Antibody Fv mutants against a bacterial cupin: substitutions and predicted binding

Target, a bacterial cupin (possibly one domain of it): MSGQLGAFRNEYLVTTLRFTESWAGWEQHPQGEEIVCLLSGHVTLIQERDGSEVRTELTRTGEFAVNPLGTWHTADVHCESLVLFITAGEGTQTRPR
Starting antibody Fv, VH then VL: VH: QVQLVQSGSEVKKPGASVTVSCKASGYTFPNYYIHWVRQAPGQGLEWIGWISPYYGFTNYGQKFEDRVSMTRETSISTAYMELRSLRSDDTAVYYCLTRIINENSYVDYWGQGTLVTVSS VL: DIQMTQSPSTLSASVGDRVTITCRASQTINSYLAWYQQKPGKAPNILIYKASNLANGVPARFSGGGSGTEFTLTISGLQPDDFATYYCQQLYSPTSTFGQGTKVEIK

The two are predicted to dock like this:
Amino acid sequence: MSGQLGAFRNEYLVTTLRFTESWAGWEQHPQGEEIVCLLSGHVTLIQERDGSEVRTELTRTGEFAVNPLGTWHTADVHCESLVLFITAGEGTQTRPR
Amino acid sequence: QVQLVQSGSEVKKPGASVTVSCKASGYTFPNYYIHWVRQAPGQGLEWIGWISPYYGFTNYGQKFEDRVSMTRETSISTAYMELRSLRSDDTAVYYCLTRIINENSYVDYWGQGTLVTVSS
Amino acid sequence: DIQMTQSPSTLSASVGDRVTITCRASQTINSYLAWYQQKPGKAPNILIYKASNLANGVPARFSGGGSGTEFTLTISGLQPDDFATYYCQQLYSPTSTFGQGTKVEIK
């Protein structure tokens, strides 16, 4: 089956991660948007947009935000939090905060 | 509580390599970047690179890209910086540092520095 | 790499003076700039992060300003403990860089 139908690429990762500490770095995903959905806890998503920081509070289960294509983002974690990510992860870049 | 302890001073000849170690304690080592910075005698600070210990991702300054390697051993919370093909102008104090960040706080922790002397 | 240029290289001042150090980036770094103080024989200490935020324990006489390509560190009412060398650092690019430093000397 491989090779005869062309290259199928499933570019999205669906991942649940547990955080107890704020992120140490920024990330960006050059291949697609990312959904960040809170499952429990309290997280502030921080995005760099047009030269300034945009902050989105996630405090309720099921609240989500979108990291647009190529948008540098990081997070402050206020308590133990469980977060669902739907990410186009290919080519992800990082930098220290 | 947070502490970075570096390996001792070194004397090297031109053309040799040096590895400086940086042992971390008091925080969750894989979660925070380790940066390496040097300062030649009487000169300013020069950023060398960083490593993200969880994944082992690195970025190096353009000046060092061909000569530096940064690694880590997570099981002993230790980062390493190797500088190859040493020249006399690589004589400097080499620092490791990490940044611990929370909502309203930005704290740097620096190692004590490692003097590397390159002389014939 | 983004080039960071500080001015002046050396500054002579008296206790009580207001001093301003500038840092210029070769391209925009938005507000991702830190200021450090370093005394002889010691590692640097962070003063300012994200251009204008005081780091923990830093006296209120220190302030930072600017964005884009032009940044300032201001010391209002210089104290004896403030005679040191000051560095800016950009944290915008994955490859960080420092300015060349500004030495503040007693007049």
């Amino acid at each position: 089956m491989s090779g005869q139908l062309g290259a199928f690429r499933n570019e999205y990762l669906v991942t649940t991660l547990r955080f107890t500490e704020s992120w140490a770095g920024w990330e960006q995903h050059p291949q697609g948007e990312e959904i960040v959905c809170l499952l429990s806890g309290h997280v502030t998503l921080i995005q760099e947009r047009d030269g300034s920081e945009v902050r989105t509070e996630l405090t309720r289960t099921g609240e989500f935000a979108v990291n647009p294509l190529g948008t540098w983002h990081t997070a402050d974690v206020h308590c133990e939090s469980l977060v669902l990510f739907i990410t186009a992860g290919e080519g992800t870049q990082t930098r220290p905060r | 509580q947070v502490q970075l302890v570096q390996s001792g001073s070194e004397v090297k000849k031109p053309g040799a390599s040096v590895t400086v170690s940086c042992k971390a304690s008091g925080y969750t080592f894989p979660n925070y970047y380790i940066h390496w910075v040097r300062q030649a005698p009487g000169q300013g600070l020069e950023w060398i690179g960083w490593i993200s210990p969880y994944y082992g991702f690195t970025n190096y300054g353009q000046k060092f890209e061909d000569r530096v390697s940064m690694t880590r051993e997570t099981s002993i919370s230790t980062a390493y910086m190797e500088l190859r093909s040493l020249r006399s102008d690589d004589t400097a104090v080499y620092y490791c540092l990490t940044r611990i960040i929370n909502e309203n706080s930005y704290v740097d922790y620096w190692g004590q520095g490692t003097l590397v002397t390159v002389s014939s | 790499d983004i080039q960071m240029t500080q001015s002046p290289s050396t500054l002579s001042a008296s206790v009580g003076d207001r001093v301003t150090i500038t840092c210029r980036a070769s391209q925009t770094i938005n507000s991702y700039l830190a200021w450090y103080q370093q005394k002889p024989g010691k590692a640097p200490n962070i003063l300012i992060y994200k251009a204008s935020n005081l780091a923990n324990g830093v006296p209120a006489r220190f302030s930072g300003g600017g964005s884009g390509t032009e940044f300032t560190l201001t010391i209002s009412g210089l104290q004896p403990d403030d005679f040191a060398t000051y560095y800016c650092q950009q944290l915008y690019s994955p490859t960080s860089t420092f300015g060349q430093g500004t030495k503040v000397e007693i007049k």

Cupins are a large protein family built on a compact β-barrel. Residues are numbered sequentially along each chain shown. The site on this target combines strands (G25 to E27, E48, E53, R55, D76, V77 and T94 to P96) with neighboring loops (E21 to A24, G51, W72, H78, T92 and R97). It is a mixed surface, with acids at E21, E27, E48, E53 and D76, arginines at R55, R95 and R97, and less polar patches around A24, W26, W72 and P96.

In the starting design, VH covers the A24, G25 and P96 region with Y32, Y33, H35 and W50, while its third loop reaches R97 and H78 through I101, E103 and Y106. VL sits over the acids: N30 hydrogen-bonds to E48, Y32 to E48 and E53, and K50 forms a salt bridge with E53. VL Y92 and P94 lie against R95. Structures and binding effects here are both model predictions, and experiments could disagree with them.

Each mutant is compared with the baseline, meaning the best design up to that point, which at first is the starting design.

1. The first mutant carries Y to R at position 33 of VH. It is predicted to bind far more weakly, so the baseline is unchanged. Y33 lies against A24, G25, R95 and P96 of the target and hydrogen-bonds to T94. The model finds no reliable placement for the arginine, so its new contacts cannot be read. A likely reason is charge: the substitution puts a positive group beside the target's own R95.

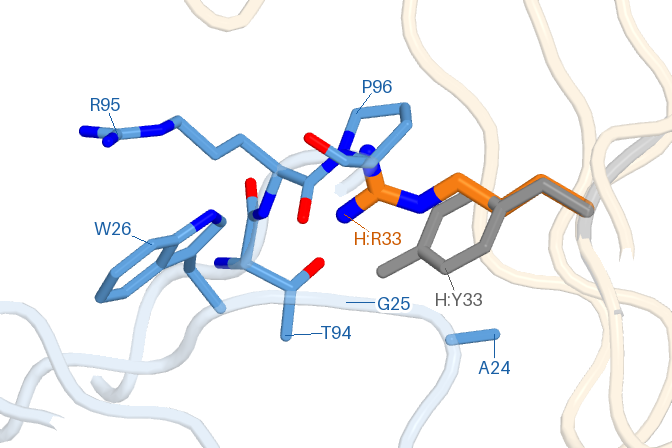
Close-up of Y to R at position 33 of VH, laid onto the earlier design's pose, with the old side chain in gray, the new one in orange and target residues A24, G25, W26, T94, R95 and P96 in blue. Only one of the repeated predictions is pictured each time, with dashes for its possible hydrogen bonds; the text counts only contacts that most of the models share.

2. The next mutant combines N to T at position 102 of VH with Y to S at position 32 of VL. Together they are predicted to weaken binding, and neither is kept. VH N102 makes only a marginal contact with S22 of the target. VL Y32 does more, lying against W26 and E48 and hydrogen-bonding to E48 and E53. Serine is too small to replace that aromatic surface, which may account for the loss, but the pair was never separated and the mutant's pose is uncertain.

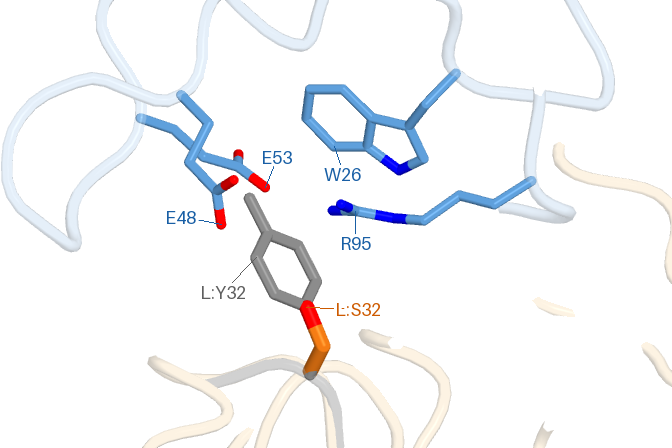
Close-up of Y to S at position 32 of VL, laid onto the earlier design's pose, with target residues W26, E48, E53 and R95.

3. Here the substitution is P to Y at position 94 of VL. It is predicted to be deleterious, and proline stays. In the baseline, P94 rests against R95 of the target. Tyrosine is much larger and might have been expected to cover more surface, yet its position is not modelled with confidence. The contacts therefore do not explain the result.

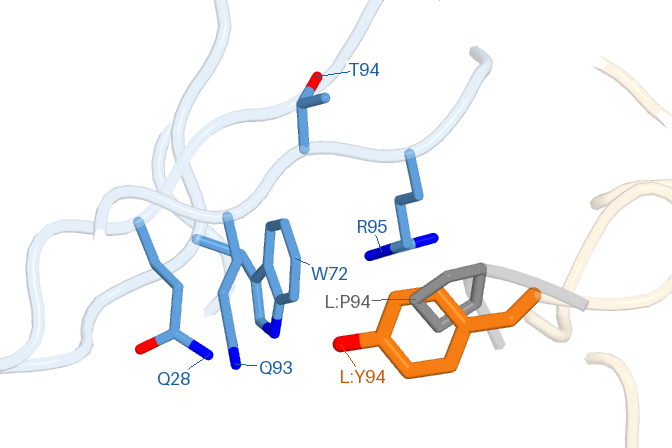
Close-up of P to Y at position 94 of VL, with target residues Q28, W72, Q93, T94 and R95.

4. This mutant has E to L at position 103 of VH. It is predicted to bind more tightly and becomes the new baseline. E103 hydrogen-bonds to H78 of the target and lies against it. L103 gives up that hydrogen bond but makes nonpolar contact with both D76 and H78. Removing a negative charge close to the acidic D76 is a plausible source of the gain. Elsewhere, VH Y55 picks up a hydrogen bond to E27.

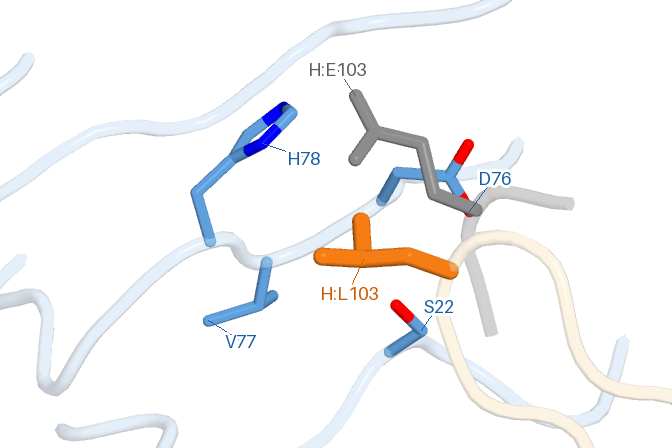
Close-up of E to L at position 103 of VH, with target residues S22, D76, V77 and H78.

5. Position 101 of VH changes from I to T. The mutant is predicted to bind more weakly, and I101 is retained. The isoleucine packs against R97 of the target, whereas the threonine has only a slight contact with W23. Its smaller, more polar side chain probably covers the site less well. The hydrogen bond from VH Y55 to E27 also disappears, while VL P94 now touches W72, which evidently does not compensate in the prediction.

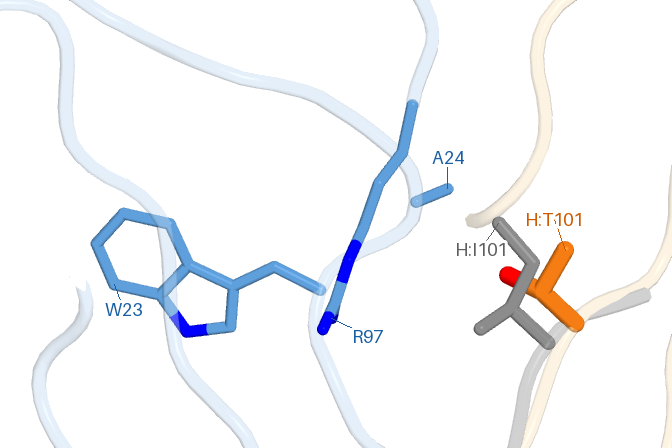
Close-up of I to T at position 101 of VH, with target residues W23, A24 and R97.

6. Two substitutions in the same VH loop come together: I to G at position 101 and L to E at position 103. The pair is predicted to weaken binding greatly, and the baseline stands. Glycine has no side chain to replace the packing of I101 on R97, and glutamate returns a negative charge near D76. Both changes could contribute, but this mutant cannot divide the loss between them, and its pose is not reliable enough to show new contacts.

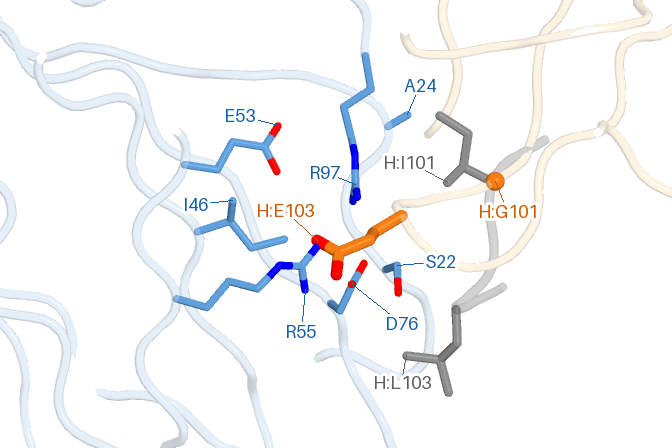
Close-up of L to E at position 103 and I to G at position 101 of VH, laid onto the earlier design's pose, with target residues S22, A24, I46, E53, R55, D76 and R97.

7. Position 33 of VH is revisited, now with Y to F. The substitution is predicted to be beneficial, and F33 joins the baseline. Phenylalanine loses the hydroxyl group and with it the hydrogen bond to T94. It keeps the tyrosine's packing on A24, G25, R95 and P96 and adds contact with T94 itself. The inference is that an aromatic ring matters more here than the polar group it carried.

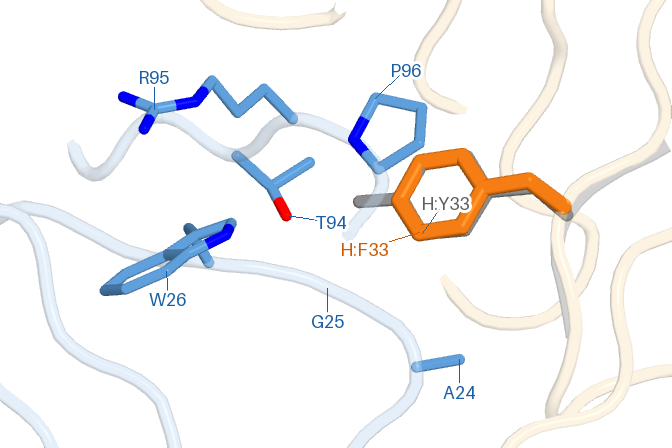
Close-up of Y to F at position 33 of VH, with target residues A24, G25, W26, T94, R95 and P96.

8. This mutant pairs P to I at position 53 of VH with P to M at position 94 of VL. The pair is predicted to strengthen binding, and both substitutions are carried forward. VH position 53 has no lasting contact with the target before or after. At VL position 94, a marginal contact with R95 gives way to packing on W72, a reasonable match for methionine's nonpolar side chain. VH Y55 also settles against E27 and T94. The contacts point toward the methionine, but without the single mutants the credit remains shared.

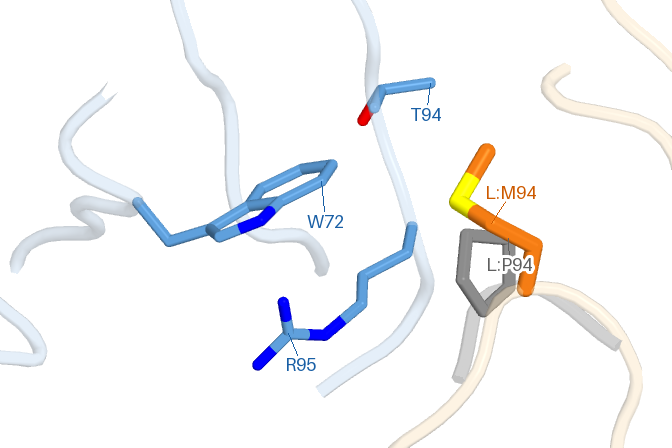
Close-up of P to M at position 94 of VL, with target residues W72, T94 and R95.

9. At position 32 of VH, Y is replaced by W. This is predicted to bind more weakly, so Y32 remains. The tyrosine hydrogen-bonds to E21 of the target and packs on E21 and A24, but the tryptophan keeps no stable contact with the target. Its greater bulk may fit poorly at this position. A new contact between VH Y55 and T92 does not offset the loss.

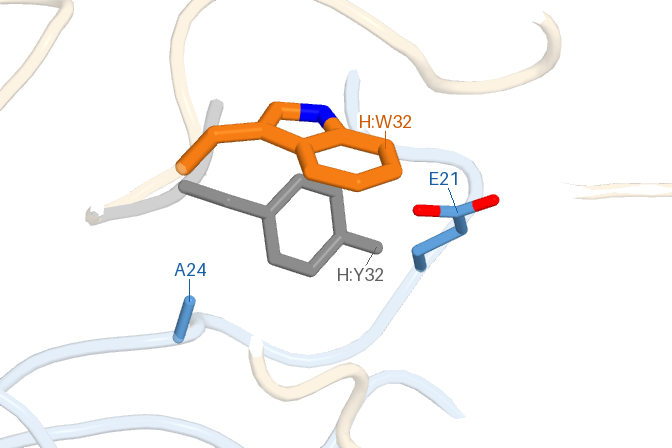
Close-up of Y to W at position 32 of VH, with target residues E21 and A24.

10. The same residue is next changed from Y to L. The mutant is predicted to bind far more weakly, and the baseline again keeps Y32. Leucine cannot form the hydrogen bond to E21, and the model shows it making no lasting contact with the target. VH Y55 also loses its packing on T94. A nonpolar side chain appears to be a poor partner for the acidic E21.

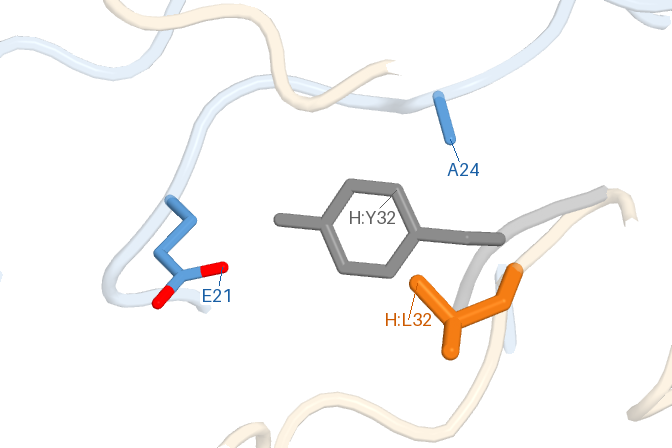
Close-up of Y to L at position 32 of VH, with target residues E21 and A24.

11. Two VH substitutions are made at once, F to I at position 33 and I to Y at position 101. Together they are predicted to be strongly deleterious, and neither is adopted. F33 covers A24, G25, T94, R95 and P96, while I101 now packs on S22, A24 and R97. Isoleucine removes the aromatic ring at position 33, a probable contributor, but the effect of Y101 cannot be separated from it. The new pose is not dependable.

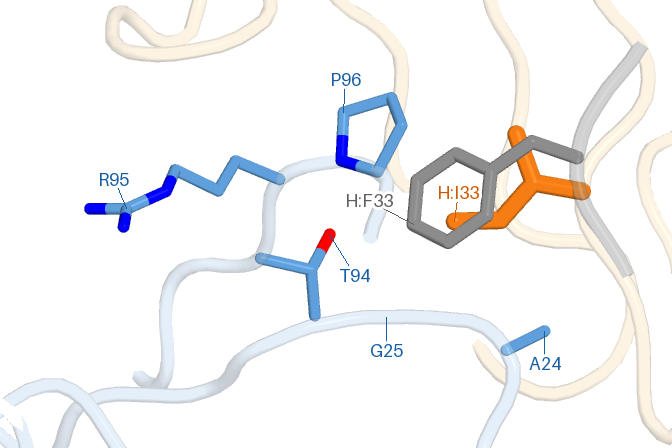
Close-up of F to I at position 33 of VH, with target residues A24, G25, T94, R95 and P96.

12. F to K at position 33 of VH is tested alone. It is predicted to weaken binding by a large margin, leaving F33 in place. Lysine exchanges a nonpolar ring for a positively charged chain close to the target's R95, so repulsion and lost packing are both plausible causes. No trustworthy position for the lysine emerges from the model.

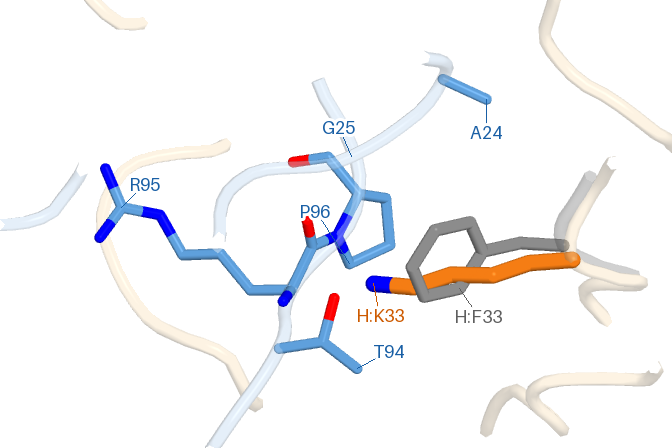
Close-up of F to K at position 33 of VH, laid onto the earlier design's pose, with target residues A24, G25, T94, R95 and P96.

13. T to S at position 28 of VH is combined with Y to R at position 92 of VL. The mutant is predicted to bind more tightly, and both substitutions enter the baseline. VH position 28 has the same slight contact with E21 before and after. VL R92 keeps the backbone hydrogen bond to R95 and adds a salt bridge with E48, whose opposite charge likely helps despite the nearby R95. VL Y32 loses its hydrogen bond to E48, while VH Y106 gains one to R97. The contacts favor R92 as the source, though the pair was not split.

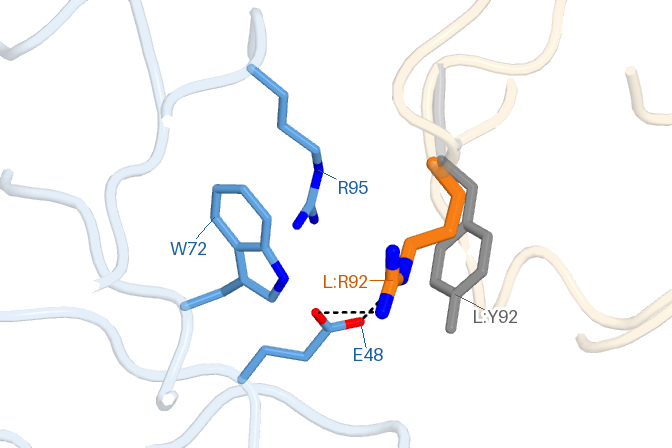
Close-up of Y to R at position 92 of VL, with target residues E48, W72 and R95.

14. The next pair is S to K at position 52 and Y to R at position 55, both in VH. It is predicted to be roughly neutral, so the baseline is kept. K52 forms a salt bridge with E27 of the target, but R55 loses the hydrogen bond and packing that Y55 made with that same residue. VH W50 also gives up its contact with R95. One interaction with E27 seems to have been traded for another.

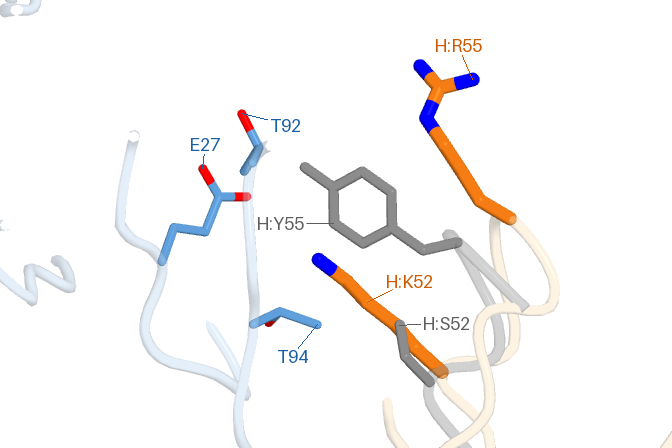
Close-up of Y to R at position 55 and S to K at position 52 of VH, with target residues E27, T92 and T94.

15. Position 33 of VH changes once more, from F to M. The mutant is predicted to bind far more weakly, and F33 stays. Methionine is nonpolar and uncharged, so charge cannot be the explanation here. The absence of an aromatic ring is the simplest inference, although without a confident pose the contacts cannot confirm it.

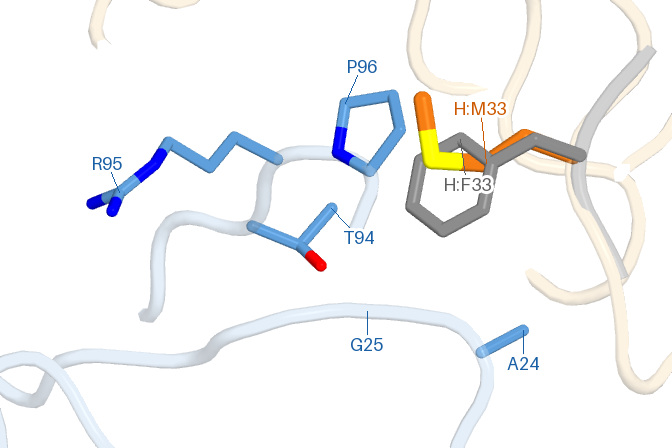
Close-up of F to M at position 33 of VH, laid onto the earlier design's pose, with target residues A24, G25, T94, R95 and P96.

The best design is therefore the baseline from mutant 13. It carries T28S, Y33F, P53I and E103L in VH, with Y92R and P94M in VL, and is predicted to bind far more tightly than the starting design.

Final design, VH then VL: VH: QVQLVQSGSEVKKPGASVTVSCKASGYSFPNYFIHWVRQAPGQGLEWIGWISIYYGFTNYGQKFEDRVSMTRETSISTAYMELRSLRSDDTAVYYCLTRIINLNSYVDYWGQGTLVTVSS VL: DIQMTQSPSTLSASVGDRVTITCRASQTINSYLAWYQQKPGKAPNILIYKASNLANGVPARFSGGGSGTEFTLTISGLQPDDFATYYCQQLRSMTSTFGQGTKVEIK

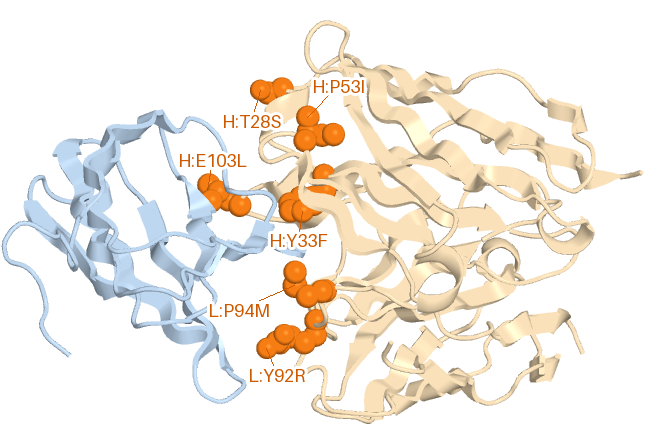
The whole final complex, with the target in pale blue, the binder in pale orange and the side chains that differ from the start as orange spheres.

What the predictions favor on this target is an aromatic center with charges matched around it. VH position 33 is the clearest case: phenylalanine does best over A24, G25 and T94 to P96, tyrosine is second, and arginine, lysine and methionine are all far worse. Isoleucine also fails there, though only alongside a second change. VH position 32 favors tyrosine, which combines packing with a hydrogen bond to E21; tryptophan and leucine both lose that contact.

In the third VH loop, position 101 favors isoleucine over threonine, and position 103 favors leucine over glutamate near D76 and H78. Glycine at 101 and tyrosine at 101 appear only in failed pairs, so their own effects are unknown.

On the VL side, the acids E48 and E53 suit hydrogen-bonding or positively charged partners. N30, Y32 and K50 fill that role from the start, and R92 appears to extend it. Position 94 seems to suit methionine against W72, with tyrosine disfavored when tested in the starting design. The benefits of R92 and M94 remain tentative because each arrived with another substitution.

The predictions advise against placing positive charge at VH position 33, beside R95, or negative charge at VH position 103, near D76. They also caution against giving up the aromatic ring at VH position 33 or the tyrosine at VH position 32.